Substitutions in a nanobody directed against a Kineosporia recombinase family protein

The target was a recombinase family protein, or possibly one domain of it, from an unclassified Kineosporia.

Target sequence: MPTRQVFGYVNLPSQRTDVERDVATARREIATYAESEGYDLAGVFTDIDPTSQRGLDALKGAVRNGDVAAVIVPDMEQLTHLPCLLGADLPTAGRYVGAPVLPVHDS

Starting nanobody, numbered sequentially along the chain: DVQLVESGGGLVQAGGSLGLSCAASGTIASYYIMGWYRQAPGKQREMVATSSSGGSTYYADSAKGRFTISRDNAKNTVYLQMNSLKPEDTAVYYCNYEDFGVMGDSGDYWGQGTQVTVSS

Modelled complex:
């Protein structure tokens, strides 16, 4: 039986005035997407400090440790702002993360 | 809203075992994720293990092979069995409940934390 386990990832810079609300909204969008597509969302990793990618590193570990069908992001800009993925397309982001990347919103 | 009651914790010698439990009560969603996070002094909180109401489980690298998360859906309770404990597992362990909420409700709840101390 193919896995339906997924993770989410959110990257929102801390310079925003409403970062807590924006993070909560993004997490809800990921959860709604996962439910509508029949995925089992096992967790959402978040980075809000522009000098840190601890959330992304934890996500890569989570994907490595599990049988993960995909990683859901609100949009590709969540990933393409990162120095390691600047300008990356979906296949490149997927190779970096270790699983296909599914954006809720096309950019 | 949701209340979390954590139990377990304590002092144990290296190589020993310890069990934690966390019961959720209140307005429990049909889909939610419960899990255990830990924070050692001077370090950031880190995920240890999660269990979704849909049946998925996940373990951080530090926990895989030694810790087991399990759940009792009837009681909305998760358990963390920690085996082969090491001094570096010393931390405050926090239960978390996440159902992602609706407008005006975050759906993200945390326990008070329970101390686990592993002596060498």
């Amino acid at each position: 039986m193919p896995t339906r386990q997924v993770f989410g990832y959110v990257n929102l810079p801390s310079q925003r005035t409403d970062v807590e609300r924006d993070v909560a909204t993004a997490r809800r969008e990921i959860a709604t997407y996962a439910e509508s597509e029949g995925y089992d969302l096992a967790g959402v990793f978040t980075d809000i400090d522009p000098t840190s990618q601890r959330g992304l590193d934890a996500l890569k570990g989570a994907v490595r440790n599990g049988d993960v069908a995909a990683v859901i992001v609100p949009d590709m800009e969540q990933l393409t702002h990162l120095p390691c993925l600047l300008g990356a397309d979906l296949p490149t982001a997927g190779r970096y993360v270790g699983a296909p990347v599914l954006p809720v919103h096309d950019s | 809203d949701v209340q979390l009651v954590e139990s377990g914790g304590g002092l144990v010698q290296a190589g020993g075992s310890l069990g934690l439990s966390c019961a959720a009560s209140g307005t429990i969603a049909s889909y939610y994720i419960m899990g255990w996070y830990r924070q050692a002094p001077g370090k950031q909180r880190e995920m240890v293990a999660t269990s979704s109401s849909g049946g998925s489980t996940y373990y951080a690298d530090s926990a895989k092979g030694r810790f087991t998360i399990s759940r009792d859906n009837a009681k909305n309770t998760v358990y963390l069995q920690m085996n082969s404990l090491k001094p570096e597992d010393t931390a405050v362990y926090y239960c978390n409940y996440e159902d992602f909420g609706v407008m005006g409700d975050s759906g993200d709840y945390w326990g008070q934390g329970t101390q686990v101390t592993v002596s060498s």

Every structure and every judgement of binding below came from computation, not from experimental measurement.

The first trial changed Ser56 to His in the nanobody's CDR2 and gave a poorer predicted binder than its parent, the starting design. Ser56 had lain against the target's Gln5 and Asp40, hydrogen bonding to Asp40 through both backbone and side chain. The variant could not be placed on the target with confidence, perhaps because an imidazole ring was too bulky for this close approach.

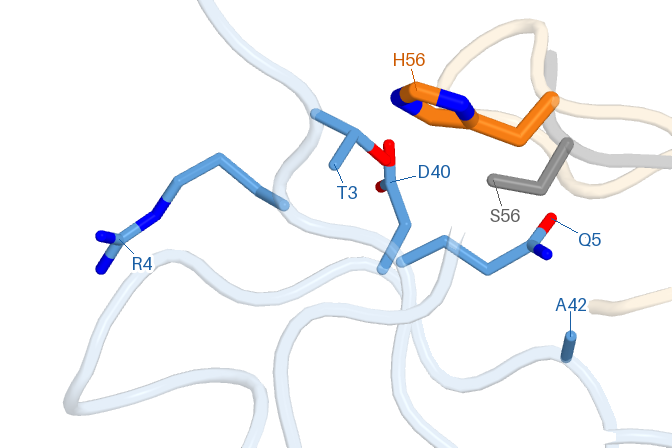
Ser56 to His near target Gln5 and Asp40, with the old side chain in gray, the new one in orange and target residues in blue. Each close-up shows one of several predicted models, with close polar atoms joined by dashes; only those that persist from model to model count as bonds in the text.

The second trial combined Ser52 to Asp in CDR2 with Glu98 to Val in CDR3, and the result was a much poorer predicted binder. Ser52 had hydrogen bonded to the target's Asp40, and Glu98 had formed a salt bridge with its Arg27. No reliable pose emerged. Setting one carboxylate beside another and removing a charge pair were both plausible causes, but the trial could not separate them.

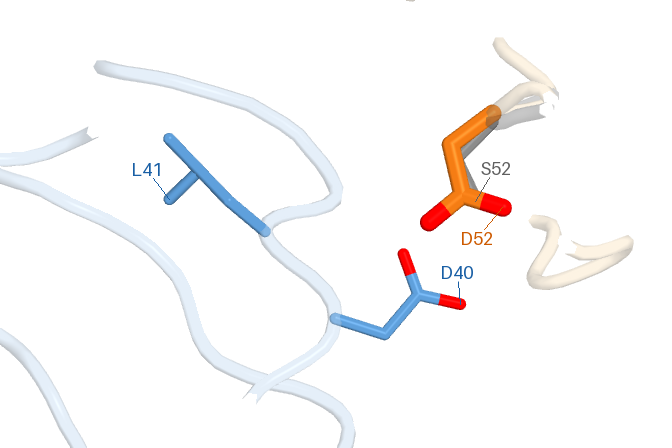
Ser52 to Asp, overlaid on the parent's pose beside target Asp40 and Leu41.

Tyr31 to Ser in CDR1, together with Gly101 to Lys in CDR3, made the third variant a poorer predicted binder. Tyr31 had hydrogen bonded to the target's Asp40 and to the backbone of Leu41, while Gly101 only grazed Arg28. The variant's placement was uncertain. Serine may have been too short to reach the tyrosine's partners, or lysine may have been repelled by the arginine.

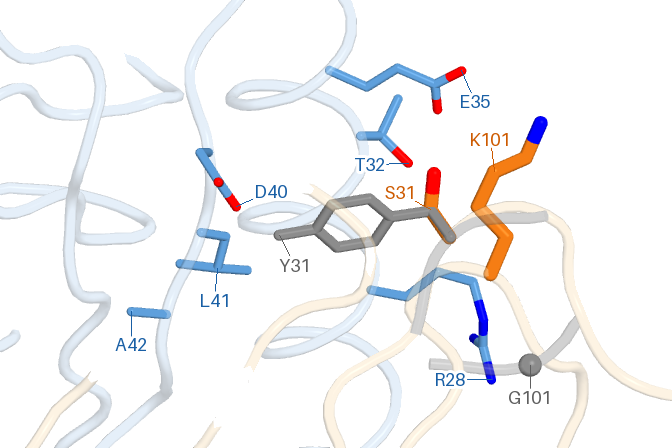
Tyr31 to Ser and Gly101 to Lys, overlaid on the parent's pose near target Arg28, Asp40 and Leu41.

In the fourth trial, Gly54 to His in CDR2 and Asp108 to Asn in CDR3 produced a better predicted binder, which became the parent. His54 only brushed the target's Asp40, as the glycine had, and neither residue at 108 made a lasting contact. Elsewhere, the nanobody's Tyr31 gained packing against Leu41, and its Ser56 gained a hydrogen bond to Gln5. The benefit may therefore have been indirect, and it could not be assigned to either substitution.

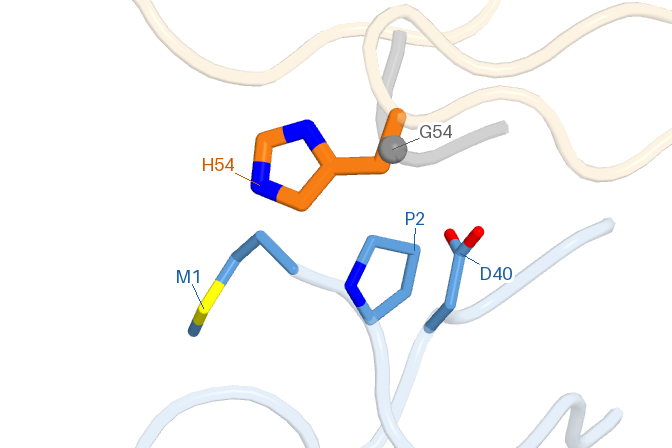
Gly54 to His, with target Met1, Pro2 and Asp40.

The fifth trial, Tyr58 to Glu in CDR2, yielded a far poorer predicted binder. The tyrosine had rested on the target's Phe7, Phe45 and Ala62, a nonpolar patch assembled from two strands and a helix. With glutamate there, no dependable complex was modelled. This single substitution suggested that the patch needed a broad ring to cover it and offered little to compensate a buried charge.

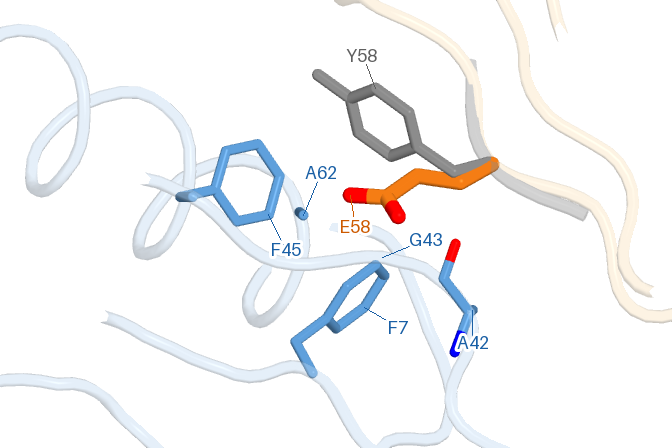
Tyr58 to Glu, overlaid on the parent's pose among target Phe7, Phe45 and Ala62.

A much poorer predicted binder also came from the sixth trial, Phe100 to Val in CDR3. Phe100 had packed against the target's Arg27, Ala31, Leu41 and Val44, with its backbone hydrogen bonded to Arg28. The variant had no well-defined pose. Valine preserved the nonpolar character, so the likely deficit was shape: a short, branched side chain could not span the site between helix and strand as the ring had.

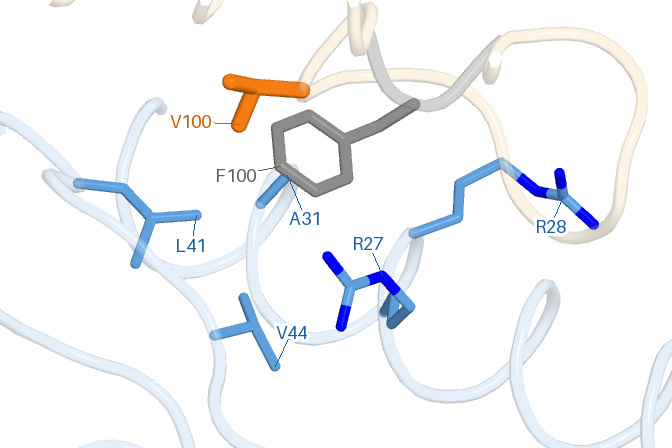
Phe100 to Val, overlaid on the parent's pose with target Arg27, Arg28, Ala31, Leu41 and Val44.

The seventh trial changed Val102 to His in CDR3, and this variant, a better predicted binder, was carried forward. The backbone of Val102 had hydrogen bonded to the target's Arg28, whereas His102 had no persistent partner. The bond from the nanobody's Ser56 to the target's Gln5 also disappeared. These contacts did not explain the improvement.

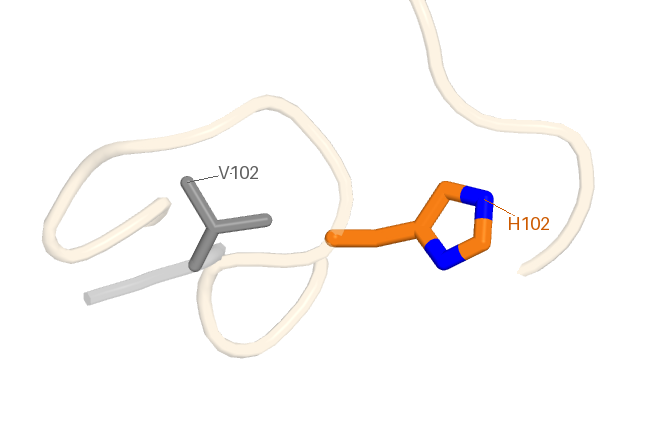
Val102 to His, with the earlier nanobody overlaid on the new pose and no target residue near enough to be drawn.

With Gly107 to Pro in CDR3, the eighth trial gave a markedly poorer predicted binder. Gly107 had made no regular contact with the target, yet the variant could not be positioned reliably. Proline restricts the backbone and lacks an amide hydrogen, so it may have distorted the loop that presented the nanobody's Glu98 and Phe100.

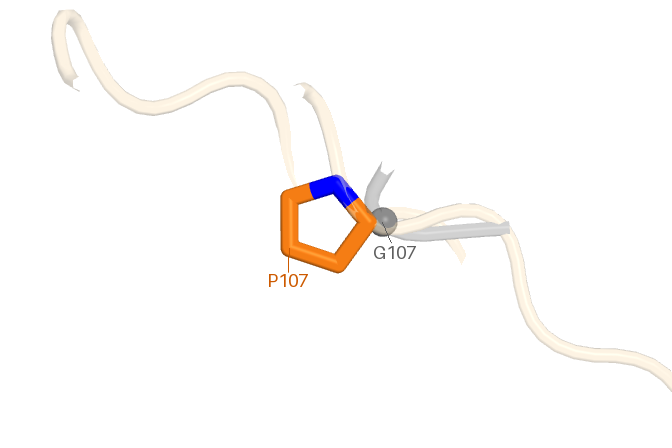
Gly107 to Pro, with no target residue near enough to be drawn.

The ninth trial made three CDR2 substitutions, Ser52 to Gly, His54 to Leu and Ser56 to Gly, and the resulting better predicted binder replaced the parent. Gly52 gave up the serine's hydrogen bond to the target's Asp40 and only skirted Asp40, Leu41 and Ala42. Gly56 kept its backbone bond to Asp40 but lost the serine's side-chain bond and its packing on Gln5 and Asp40. Leu54, however, packed against Asp40 and bonded to it through the backbone, and the nanobody's Ser53 added another backbone bond. Its Tyr31 also gained packing on the target's Glu35 and a bond to the backbone of Tyr39. Together, the substitutions appeared to let CDR2 settle around the aspartate and hold it with main-chain groups instead of hydroxyls.

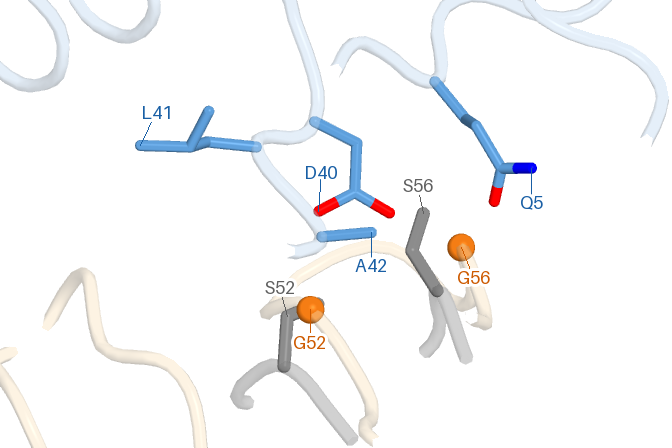
Ser52 to Gly and Ser56 to Gly, with target Gln5, Asp40, Leu41 and Ala42.

Ile33 to Met in CDR1, Tyr59 to Arg in CDR2 and Gly101 to Trp in CDR3 made the tenth variant a far poorer predicted binder. Met33 covered the same target residues as isoleucine, Leu41, Ala42 and Gly43, and Arg59 lost only a marginal contact with Asn65. Trp101 packed on the target's Thr32 but lacked the glycine's backbone bond to Arg28. The nanobody's Phe100 also lost its packing on Val44, and its Gln44 that on Arg54. The tryptophan may have displaced CDR3, although no substitution was tested separately.

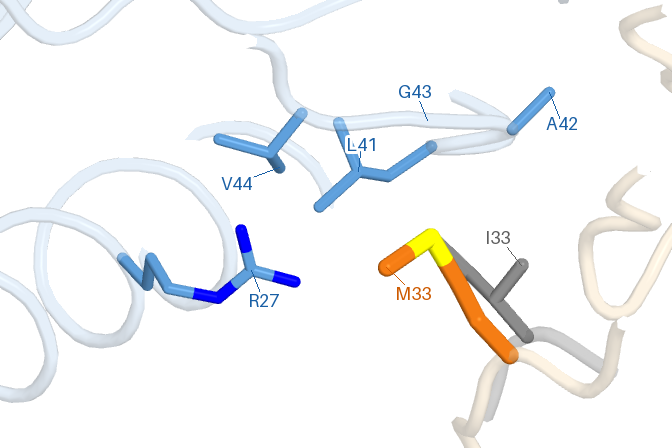
Ile33 to Met, with target Leu41, Ala42 and Gly43 among the residues drawn.

The eleventh trial introduced Gly52 to Phe and Thr57 to Tyr in CDR2 with Phe100 to Trp in CDR3, giving a much poorer predicted binder. In the parent, Gly52 lay just within reach of the target's Asp40 to Ala42, the backbone of Thr57 bonded to Gln5, and Phe100 occupied the site around Ala31 and Leu41. No trustworthy pose was found. Each replacement added bulk, and any of them could have crowded the interface.

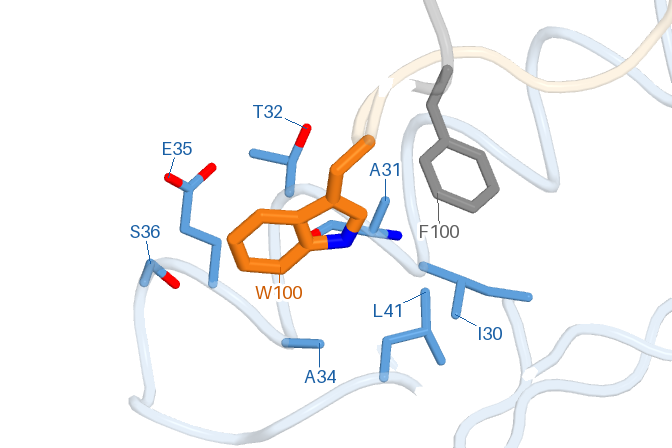
Phe100 to Trp, overlaid on the parent's pose near target Ala31, Glu35 and Leu41.

Reverting Gly56 to Ser in the twelfth trial gave a poorer predicted binder. Serine retained the backbone bond to the target's Asp40, added a side-chain bond to it and packed against Thr3, Gln5 and Asp40. Further away, however, the nanobody's Tyr58 lost its packing on Phe45, and its Lys64 that on Asn65. This trial isolated an advantage for glycine in this parent. Even a small side chain at 56 seemed to shift the nanobody at the expense of other contacts, in keeping with the earlier histidine result.

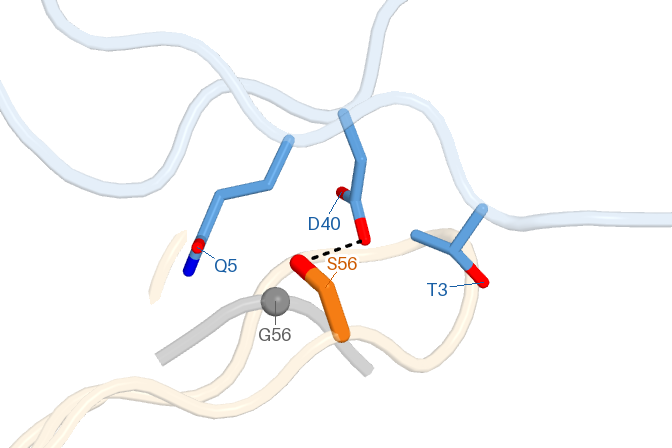
Gly56 to Ser, with target Thr3, Gln5 and Asp40.

The thirteenth variant, carrying Ser53 to Glu in CDR2 and Phe100 to Lys in CDR3, was a far poorer predicted binder. The backbone of Ser53 had bonded to the target's Asp40, and Phe100 had lain among nonpolar residues flanked by Arg27 and Arg28. The modelled placement became unreliable. Both substitutions brought a charge near a like charge, and lysine also removed the ring, so either could have been responsible.

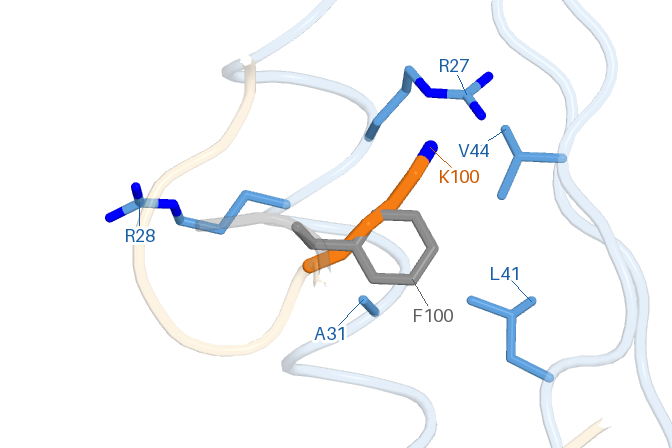
Phe100 to Lys, overlaid on the parent's pose with target Arg27, Arg28, Ala31, Leu41 and Val44.

In the fourteenth trial, Ser30 to Thr and Tyr31 to Pro in CDR1 accompanied Leu54 to Phe in CDR2, and a considerably poorer predicted binder resulted. Thr30 lost a faint contact with the target's Glu35. Pro31 still touched Glu35, but lacked the tyrosine's packing on Leu41 and its bonds to the backbone of Tyr39 and Leu41. Phe54 packed on Asp40, yet the backbone bonds to that residue from nanobody positions 53 to 56 all vanished. The loosened hold on this target loop probably accounted for the result, whichever substitution caused it.

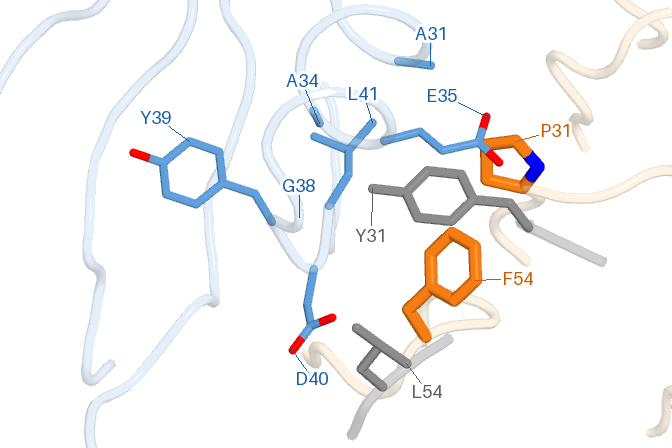
Tyr31 to Pro and Leu54 to Phe, with target Glu35, Tyr39, Asp40 and Leu41.

Gly52 to Asn, Leu54 to Phe and Thr57 to Val, all in CDR2, gave a much poorer predicted binder in the fifteenth trial. Gly52 had sat lightly against the target's Asp40 loop, while the backbones of Leu54 and Thr57 had bonded to Asp40 and Gln5, respectively. The variant's pose was unresolved. Added bulk at 52 or 54 may have disturbed the turn, though a contribution from valine could not be excluded.

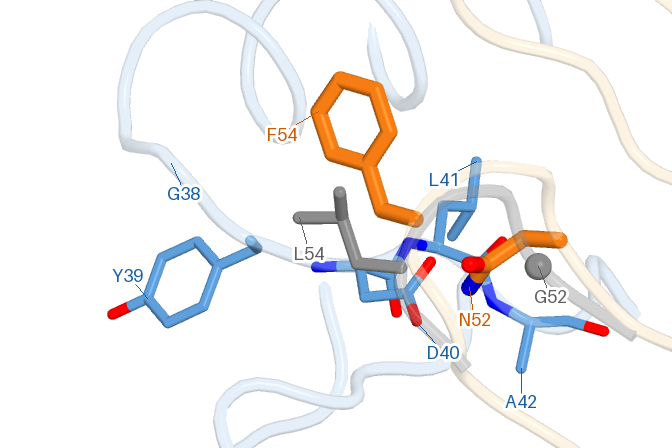
Gly52 to Asn and Leu54 to Phe, overlaid on the parent's pose beside target Tyr39, Asp40 and Leu41.

The sixteenth trial paired Thr50 to Ile in CDR2 with Glu98 to His in CDR3, and the variant was a far poorer predicted binder. Thr50 had hydrogen bonded to the backbone of the target's Ala42, and Glu98 had paired with Arg27. No convincing complex was obtained. Isoleucine has no hydroxyl and histidine no negative charge, so two polar anchors were presumably lost at once.

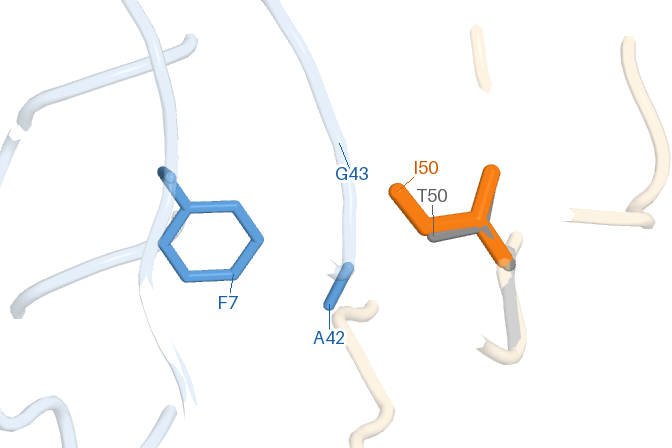
Thr50 to Ile, overlaid on the parent's pose with target Phe7, Ala42 and Gly43.

The best design overall was that of the ninth trial, a far better predicted binder than the starting nanobody, with a confidently modelled interface. It carried Ser52 to Gly, Gly54 to Leu (by way of His), Ser56 to Gly, Val102 to His and Asp108 to Asn.

Final nanobody sequence: DVQLVESGGGLVQAGGSLGLSCAASGTIASYYIMGWYRQAPGKQREMVATSGSLGGTYYADSAKGRFTISRDNAKNTVYLQMNSLKPEDTAVYYCNYEDFGHMGDSGNYWGQGTQVTVSS

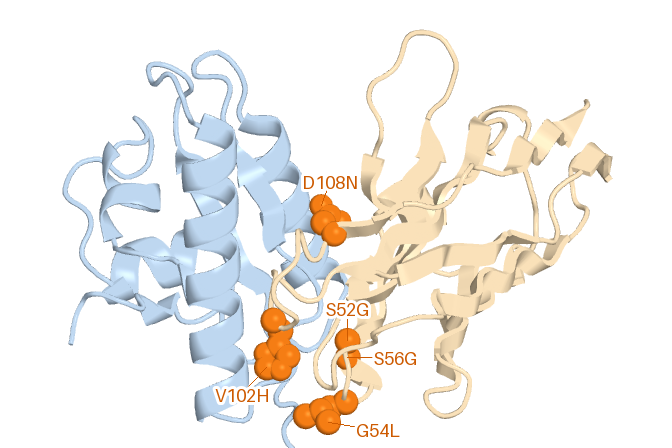
The final complex, with the target in pale blue, the nanobody in pale orange and side chains that differ from the start as orange spheres.

Taken together, the predictions favored two aromatic anchors on the nanobody: Tyr58 over the target's Phe7, Phe45 and Ala62, and Phe100 against Arg27, Arg28, Ala31, Leu41 and Val44. They also favored a compact CDR2 that held the target's Asp40 through the backbone of residues 53 to 56, with glycine at 56 and, on less direct evidence, glycine at 52 and leucine at 54. The preferred models retained Tyr31 to reach the backbone of the same target loop, nonpolar Ile33 against it, the Thr50 hydroxyl for Ala42 and an acidic residue at 98 for Arg27, although these were varied only in combination. Framework contacts, from Gln44 to the target's Arg54, Met47 to Phe45, and Asp61 and Lys64 to the region of Arg64 and Asn65, completed the modelled interface but were never tested by substitution.

The predictions disfavored a charge in place of the ring at nanobody position 58, valine at 100, serine or histidine at 56 and proline at 107. More tentatively, they argued against acidic residues beside the target's Asp40, basic residues beside its Arg27 and Arg28, and added bulk at nanobody positions 52, 100 and 101.